Engineer: The target's very first residue, a methionine, sits right in the binding site. The protein is a dinitrogenase iron-molybdenum cofactor biosynthesis domain-containing protein from Actinomycetota, and the binder is a nanobody, numbered sequentially along its chain.

Target sequence: MIVCVPVLPDGTVDPRWGRADRLAVADVEDGRVRSWEEHQVDWSVRHDEGSAARHHARVARFLLDHHVHDVVAHHVGEGMVRQLGIMKVVLHLGAEGDARAAVVRALASDTAPPGRPALLEGPADSDSTGVGPATPPTA

Starting nanobody: QVQLVESGGGLVQAGGSLRLSCAASGFPELWGIMAWYRQAPGKEREWVAAIYLQLGITKYADSVKGRFTISRDNAKNTVYLQMNSLKPEDTAVYYCYVKQVLQYWGQGTQVTVSA

Computed backbone of the complex, before any changes:
Amino acid sequence: MIVCVPVLPDGTVDPRWGRADRLAVADVEDGRVRSWEEHQVDWSVRHDEGSAARHHARVARFLLDHHVHDVVAHHVGEGMVRQLGIMKVVLHLGAEGDARAAVVRALASDTAPPGRPALLEGPADSDSTGVGPATPPTA
Amino acid sequence: QVQLVESGGGLVQAGGSLRLSCAASGFPELWGIMAWYRQAPGKEREWVAAIYLQLGITKYADSVKGRFTISRDNAKNTVYLQMNSLKPEDTAVYYCYVKQVLQYWGQGTQVTVSA
């Protein structure tokens, strides 16, 4: 499974996705990181060099070129949620701390109940873009 | 709009079999991760099985390996859980779960395995 996570120079999860400068692309299988490659993308600068659509295309090209199946991030903006959905990239939110550990934890959620429902943070006026319960059904 | 509906639950004797279905409606295309979770009375919800639809990869909890099989119908937005060699310990409400960019839960179906 090819996973992408934004990273800071100290190896922790970058809390931002669309403005990340460095991305790790990892092959993860059975809870183990089989490969870990980091790419300098400088999105903090390039994000502002054109339209939002141009930046979304830049992000999409990166994910396609690296065959990314899953994104692990702390949060993503509304436009990127839509873009990832078009690309059929699975999104794992709430990632923080050591990036390798965060990727393993995010994928291991297939073996434990999910945390809080995936929600957009920031100025999303778009609760209408997602459908589903805010919390898991009680049993 | 988007809805997951489980079916196929019921009462069965130990050693018997059941097939659960999860029908997904309101999805233009079913993609991402589909999973089954279960919750027994007084216990926390636990993961049972998952299928990574784009990759075709299946995974199982140790407690169900070799007894349960998760599958999909390519022509339908439906995922199945074939449960064989059922034990009383498998008694629970079974929930369908889909993770795409957002995550979705079904309402659950009761499975009861009598000794």
């Amino acid at each position: 499974m090819i996973v992408c996570v934004p990273v800071l120079p100290d190896g922790t999860v970058d809390p931002r996705w669309g403005r990340a400068d460095r991305l790790a692309v990892a092959d993860v299988e059975d809870g183990r990181v089989r490969s870990w490659e980091e790419h300098q993308v400088d999105w903090s600068v390039r994000h502002d060099e054109g339209s939002a659509a141009r930046h979304h295309a830049r992000v999409a090209r990166f994910l396609l070129d690296h065959h990314v199946h899953d994104v692990v991030a702390h949060h993503v903006g509304e436009g990127m949620v839509r873009q990832l959905g078009i690309m059929k990239v699975v999104l794992h939110l709430g990632a923080e701390g050591d990036a390798r550990a965060a990727v393993v934890r995010a994928l291991a959620s297939d073996t434990a109940p999910p945390g809080r429902p995936a929600l957009l943070e920031g100025p999303a006026d778009s609760d209408s873009t997602g459908v589903g319960p805010a919390t898991p059904p009680t049993a | 709009q988007v809805q997951l509906v489980e079916s196929g639950g019921g009462l069965v004797q130990a050693g018997g079999s059941l097939r659960l279905s999860c029908a997904a409606s309101g999805f233009p295309e079913l993609w991402g991760i589909m999973a089954w979770y279960r919750q027994a009375p007084g216990k926390e919800r636990e993961w049972v099985a998952a299928i990574y639809l784009q990759l075709g990869i299946t995974k199982y909890a140790d407690s169900v390996k070799g007894r349960f099989t998760i599958s999909r119908d390519n022509a339908k937005n439906t995922v199945y859980l074939q449960m064989n060699s059922l034990k009383p310990e498998d008694t629970a409400v079974y929930y369908c779960y889909v993770k795409q960019v957002l995550q979705y839960w079904g309402q659950g179906t009761q499975v009861t395995v009598s000794a």

How do they meet?

Analyst: Every structure and every change in binding here is predicted, and none is measured. The binder's CDR2 covers the target's M1 with Y52 and L55. In CDR1, E29 forms a salt bridge with target K88, and W31 lies across G85 and K88 to V90. CDR3 follows the target strand from V90 to H92, while framework residues meet the stretch from S109 to P114. Each trial is compared with the working design, the best so far.

Engineer: The first trial is G32L, in CDR1. Is it an upgrade?

Analyst: No, it is a large predicted downgrade. The binder's G32 only grazes target V90, and with leucine there is no reliable model of the complex. Leucine may be too bulky here, or the loop may need glycine's backbone freedom.

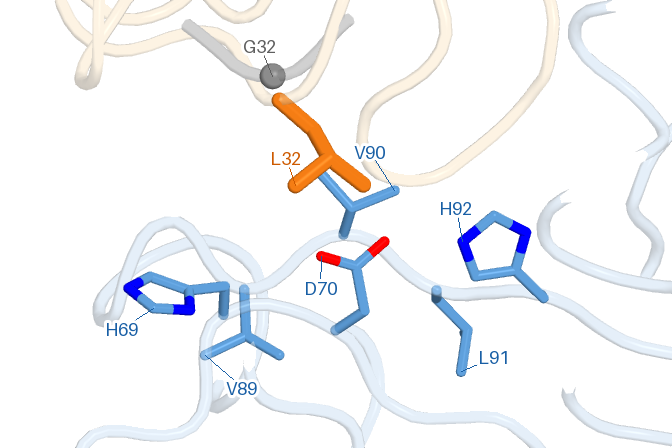
G32L, laid onto the earlier design's pose near target V89 to H92, with the old side chain gray, the new one orange and target residues blue. Only one of the repeated predictions is pictured each time, with dashes for its possible hydrogen bonds; the description keeps to bonds found in a majority of the models.

Engineer: Would L102I with Q103K, both in CDR3, disrupt binding?

Analyst: Yes, binding is predicted to suffer. Binder L102 rests on target G130, and Q103 brushes A118 and V131. The variant's placement is uncertain, so I can't separate the effect of branching nearer the backbone from that of the added charge.

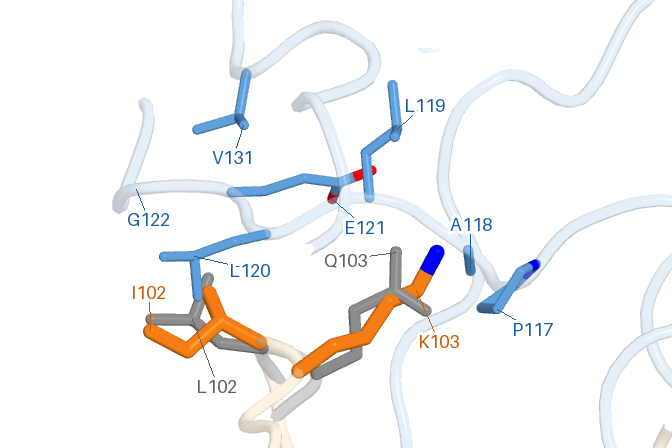
L102I and Q103K beside target P117 to G122 and V131.

Engineer: Would I33V in CDR1, together with L102I, hurt how the binder sticks?

Analyst: Yes, it's predicted to hurt, again without a trustworthy pose. Valine shortens the side chain lying against target V90. L102I appears in both weakened pairs, which makes it a suspect, but it isn't tested alone.

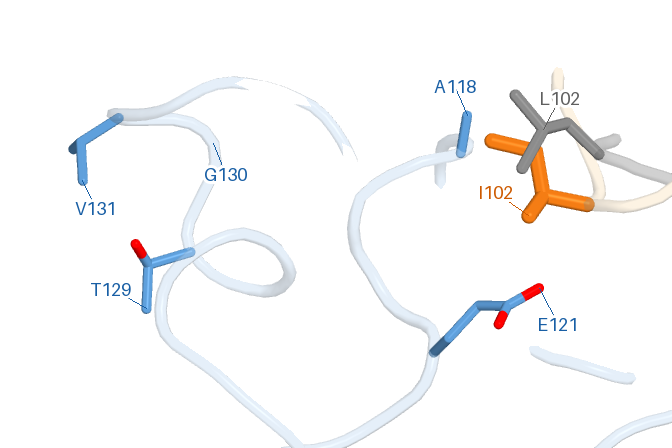
L102I near target A118, E121 and T129 to V131.

Engineer: How would you categorise W31Y in CDR1 with K59S in CDR2?

Analyst: As affinity-reducing in the prediction, with the binding geometry unresolved. Binder W31 spreads over target G85, K88, V89 and V90, whereas K59 hardly reaches target D30. Tyrosine's smaller ring might cover that patch less well, though either change could be responsible.

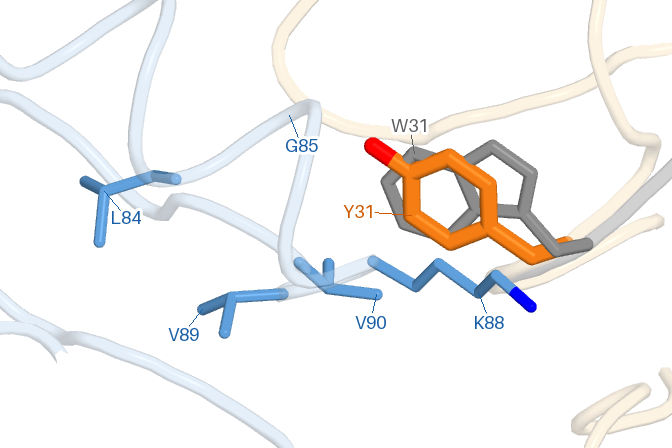
W31Y beside target L84, G85 and K88 to V90.

Engineer: If Q54S and L55N in CDR2 were the only differences, would binding stay the same?

Analyst: No, it is expected to decrease. Binder Q54 just skims target K88, but L55 lies against M1 and H69. Polar asparagine is plausibly a poorer partner for methionine, although these are paired changes with no dependable pose.

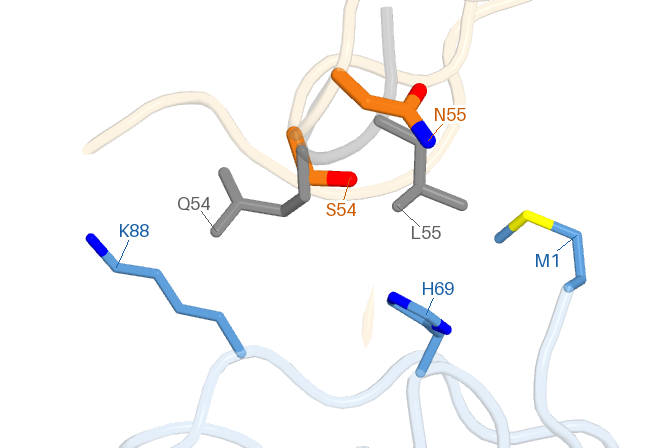
Q54S and L55N near target M1, H69 and K88.

Engineer: Is binding impaired by Y52M with Q54T, also in CDR2?

Analyst: Yes, the prediction is that it's impaired. The binder gives up the aromatic ring against target M1 and shortens the side chain near K88. The variant can't be placed confidently, so the cause stays open, and the starting nanobody remains the working design.

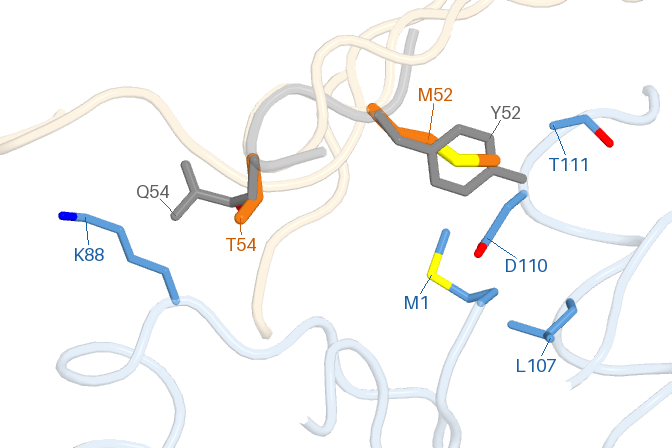
Y52M and Q54T near target M1, K88, D110 and T111.

Engineer: Is V101G with L102F, in CDR3, an upgrade?

Analyst: No, it is a large downgrade in the model, and no convincing pose emerges. Binder V101 fills a hydrophobic patch made of target V81, L84 and L91. Glycine would leave that bare and loosen the loop, while the bulkier F102 may add trouble of its own.

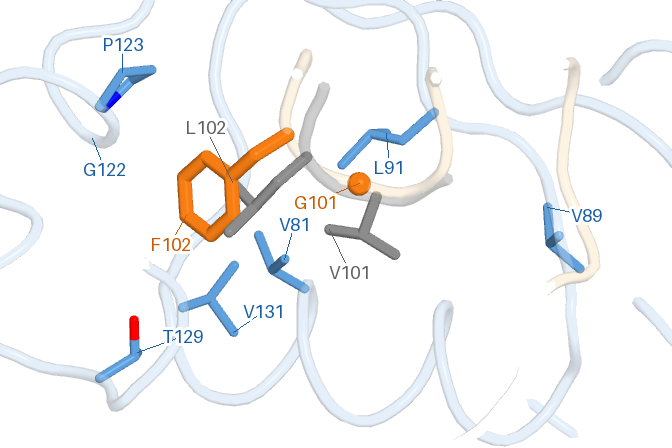
V101G and L102F near target V81, V89, L91 and V131.

Engineer: Would Y52R, in CDR2, disrupt binding?

Analyst: No, it enhances predicted binding. Arginine keeps tyrosine's contact with target M1 and adds salt bridges to D70 and D110. Its long stem can lie against methionine while its charged tip reaches the acids, which probably outweighs binder Y37 losing its packing against target A112. R52 joins the working design.

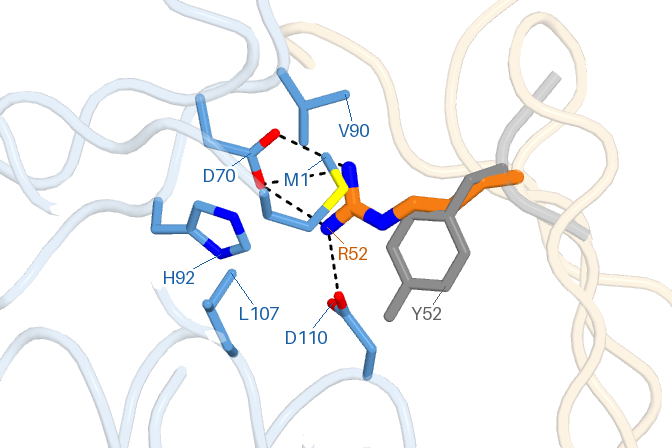
Y52R among target M1, D70, V90, H92 and D110.

Engineer: Would G56N with T58K, in CDR2, hurt how it sticks?

Analyst: No, there is likely no real effect on predicted binding. The pose moves, but neither position holds a lasting contact with the target before or after. The changes aren't kept.

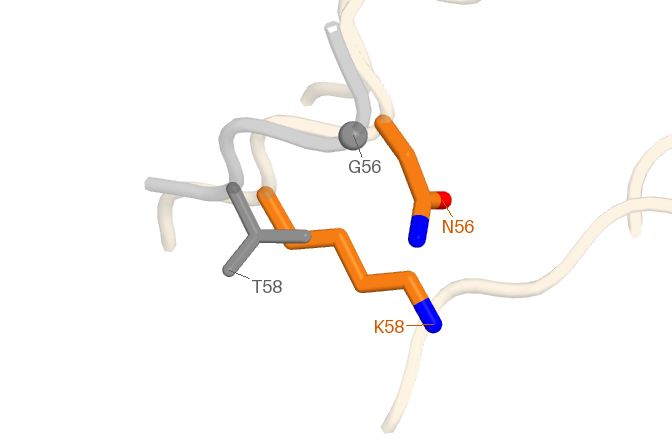
G56N and T58K, with no target residue close enough to draw.

Engineer: Categorise V101P with Y104F, both in CDR3.

Analyst: The pair is predicted to be affinity-enhancing. Binder P101 sits against target L84 and G85, and the backbone hydrogen bond to L91 passes from binder Q100 to position 101. Binder L102 now reaches the hydrophobic V81, L91 and L93. F104 settles against target G132 and P133, where tyrosine made only a glancing contact with P133. Both changes are carried forward, though this trial can't divide the credit.

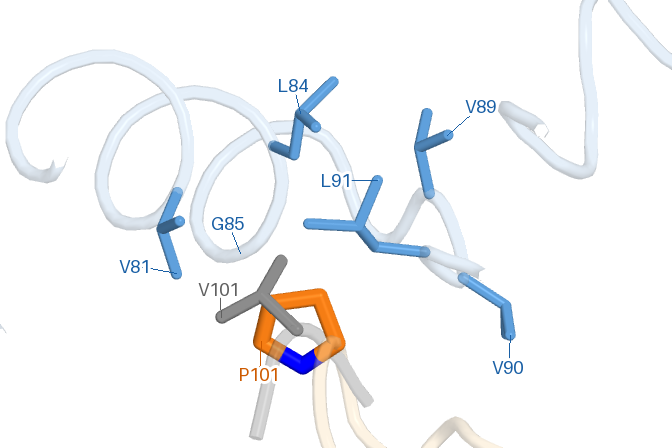
V101P beside target V81, L84, G85 and L91.

Engineer: If P101V were the only difference from the working design, would binding stay the same?

Analyst: No, the model has it decreasing. Valine recovers its contacts with target V81, L84 and L91, and the backbone bond returns to binder Q100, but L102 loses V81, L91 and L93. With F104 present, proline therefore does better than valine, perhaps by shaping the loop to bring its neighbour in. P101 stays.

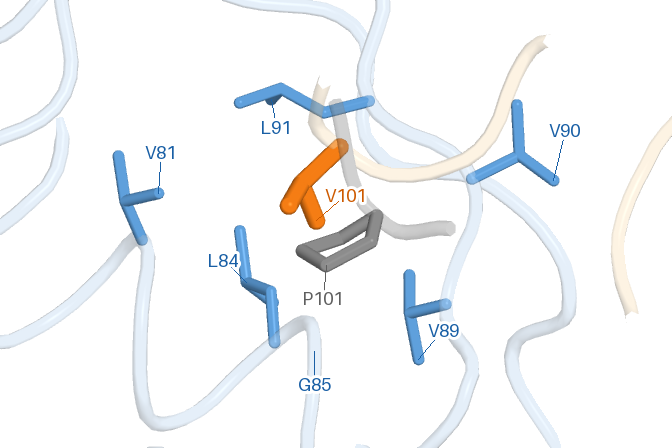
P101V beside target V81, L84, G85 and L91.

Engineer: Is binding impaired by R52I?

Analyst: Yes, predicted binding is impaired. Isoleucine still touches target M1 but can't form the salt bridges to D70 and D110. Binder L55 also leaves M1, and a new hydrogen bond from Q54 to the target's K88 backbone doesn't appear to compensate. This supports charge as arginine's advantage.

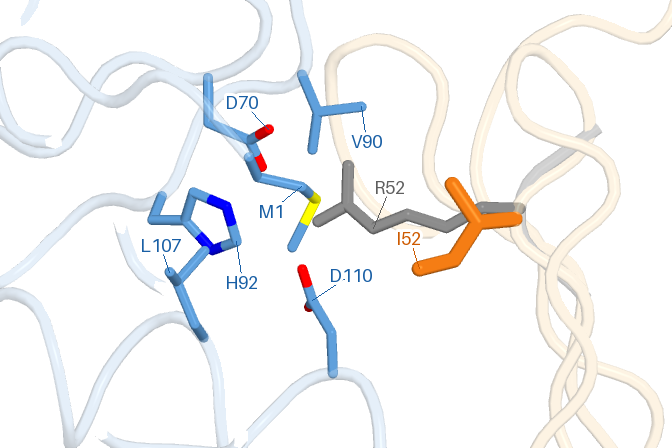
R52I among target M1, D70, V90, H92 and D110.

Engineer: Is R52S with L102R an upgrade?

Analyst: No, it's a computed downgrade. Serine loses target M1 and both salt bridges, only brushing T111. Binder R102 pairs with target E78 and lies along V81, L120 and V131, and the pose shifts, adding contacts for binder W47 and Q54. Losing R52 is the likely cost, so R102's own worth remains unknown.

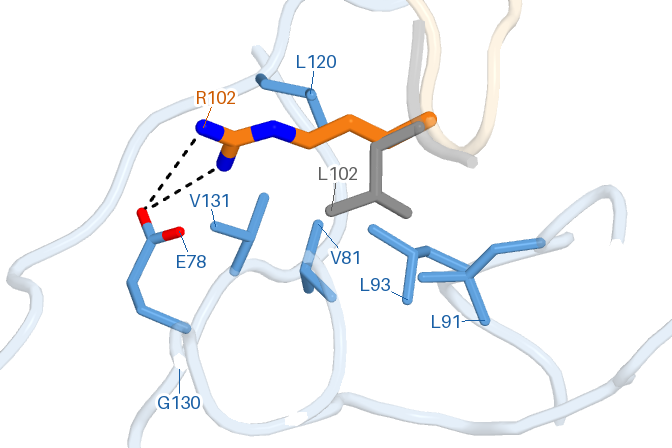
L102R near target E78, V81, L120 and V131.

Engineer: Would I33Q with P101T disrupt binding?

Analyst: No, binding is enhanced in the prediction. Binder Q33 touches target V90 and D110 more lightly than isoleucine does. T101 rests against L84 and L91 without proline's backbone bond, and L102 leaves V81, L91 and L93. Meanwhile binder E29, R45 and R52 gain packing against target K88, P114 and V90, respectively. These mixed contacts don't clearly explain the gain or assign it to either change. Both enter the working design.

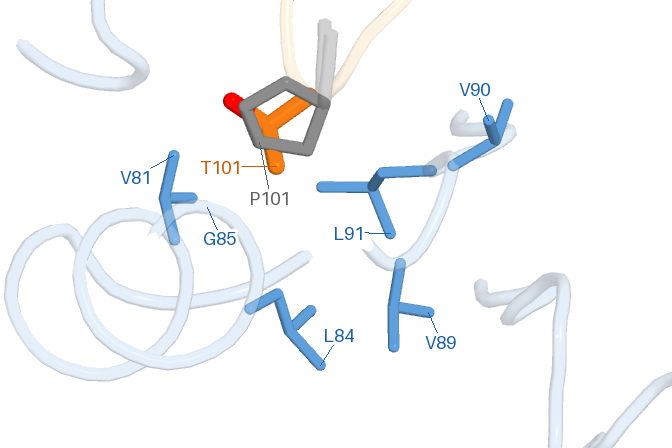
P101T beside target V81, L84, G85 and L91.

Engineer: Would K99N, in CDR3, hurt how it sticks?

Analyst: Yes, it's predicted to hurt badly. Binder K99 lies along target V90 and H92, hydrogen-bonds to H92 and forms a salt bridge with D110. Asparagine trades all that for a hydrogen bond to the L91 backbone. The pose shifts, and binder E29 and Y37 lose packing against K88 and P114. The position seems to need lysine's reach and charge.

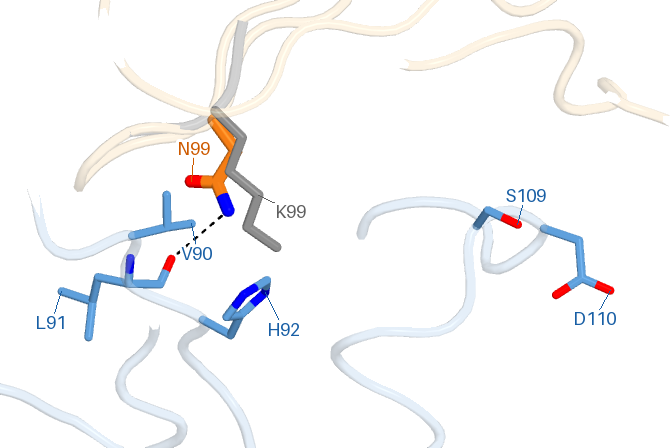
K99N near target V90 to H92, S109 and D110.

Engineer: How would you categorise Q33S?

Analyst: As affinity-reducing, by prediction. Both side chains only skim target V90 and D110, so local contacts explain little. However, the pose moves: binder Y37 loses its hydrogen bond to the A112 backbone, and R45 comes off P114. Glutamine may help position the framework indirectly, and it stays.

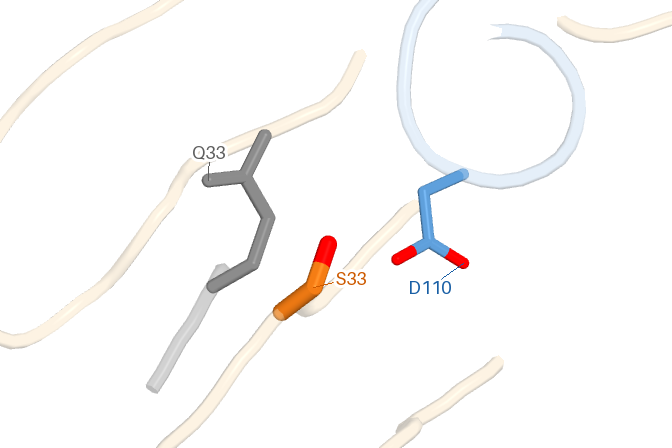
Q33S near target D110.

Engineer: Which design comes out best overall?

Analyst: The one carrying I33Q, Y52R, V101T and Y104F relative to the start. It is predicted to bind far better, and its interface is modelled with confidence.

Final nanobody: QVQLVESGGGLVQAGGSLRLSCAASGFPELWGQMAWYRQAPGKEREWVAAIRLQLGITKYADSVKGRFTISRDNAKNTVYLQMNSLKPEDTAVYYCYVKQTLQFWGQGTQVTVSA

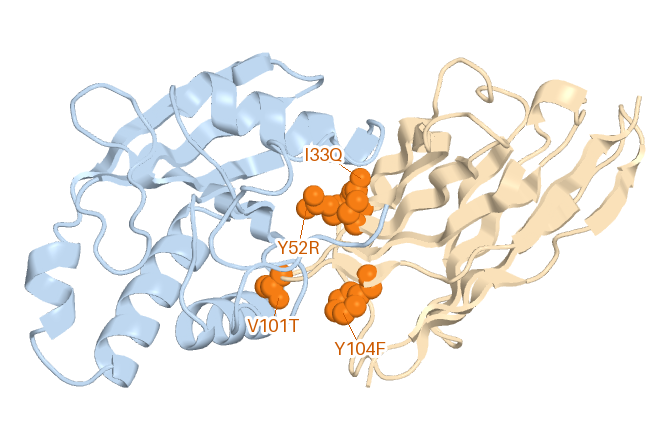
The final complex, with the target pale blue, the binder pale orange and the side chains that differ from the start as orange spheres.

Engineer: So what does this target want from a binder?

Analyst: The predictions most clearly favor long, positively charged side chains at binder positions 52 and 99. In the final model, R52 lies over target M1 and V90 and pairs with D70, while K99 lies along V90 and H92 and pairs with D110. Each offers a nonpolar stem and a charged tip.

Around them, the models favor keeping W31 over the target's G85 to V90 region, L55 against M1 and H69, and E29 paired with K88, though none is tested alone. Binder position 101 suits a compact side chain against target L84: proline beats valine, and threonine does well alongside Q33. CDR3's backbone bonds to target L91, and framework Y37, R45, W47 and W105 hold T111 to P114.

The predictions argue against leucine in place of binder G32, serine at 33, and short or uncharged replacements at 52 and 99. Less certainly, because they come from paired changes, they also discourage glycine at 101 and isoleucine at 102.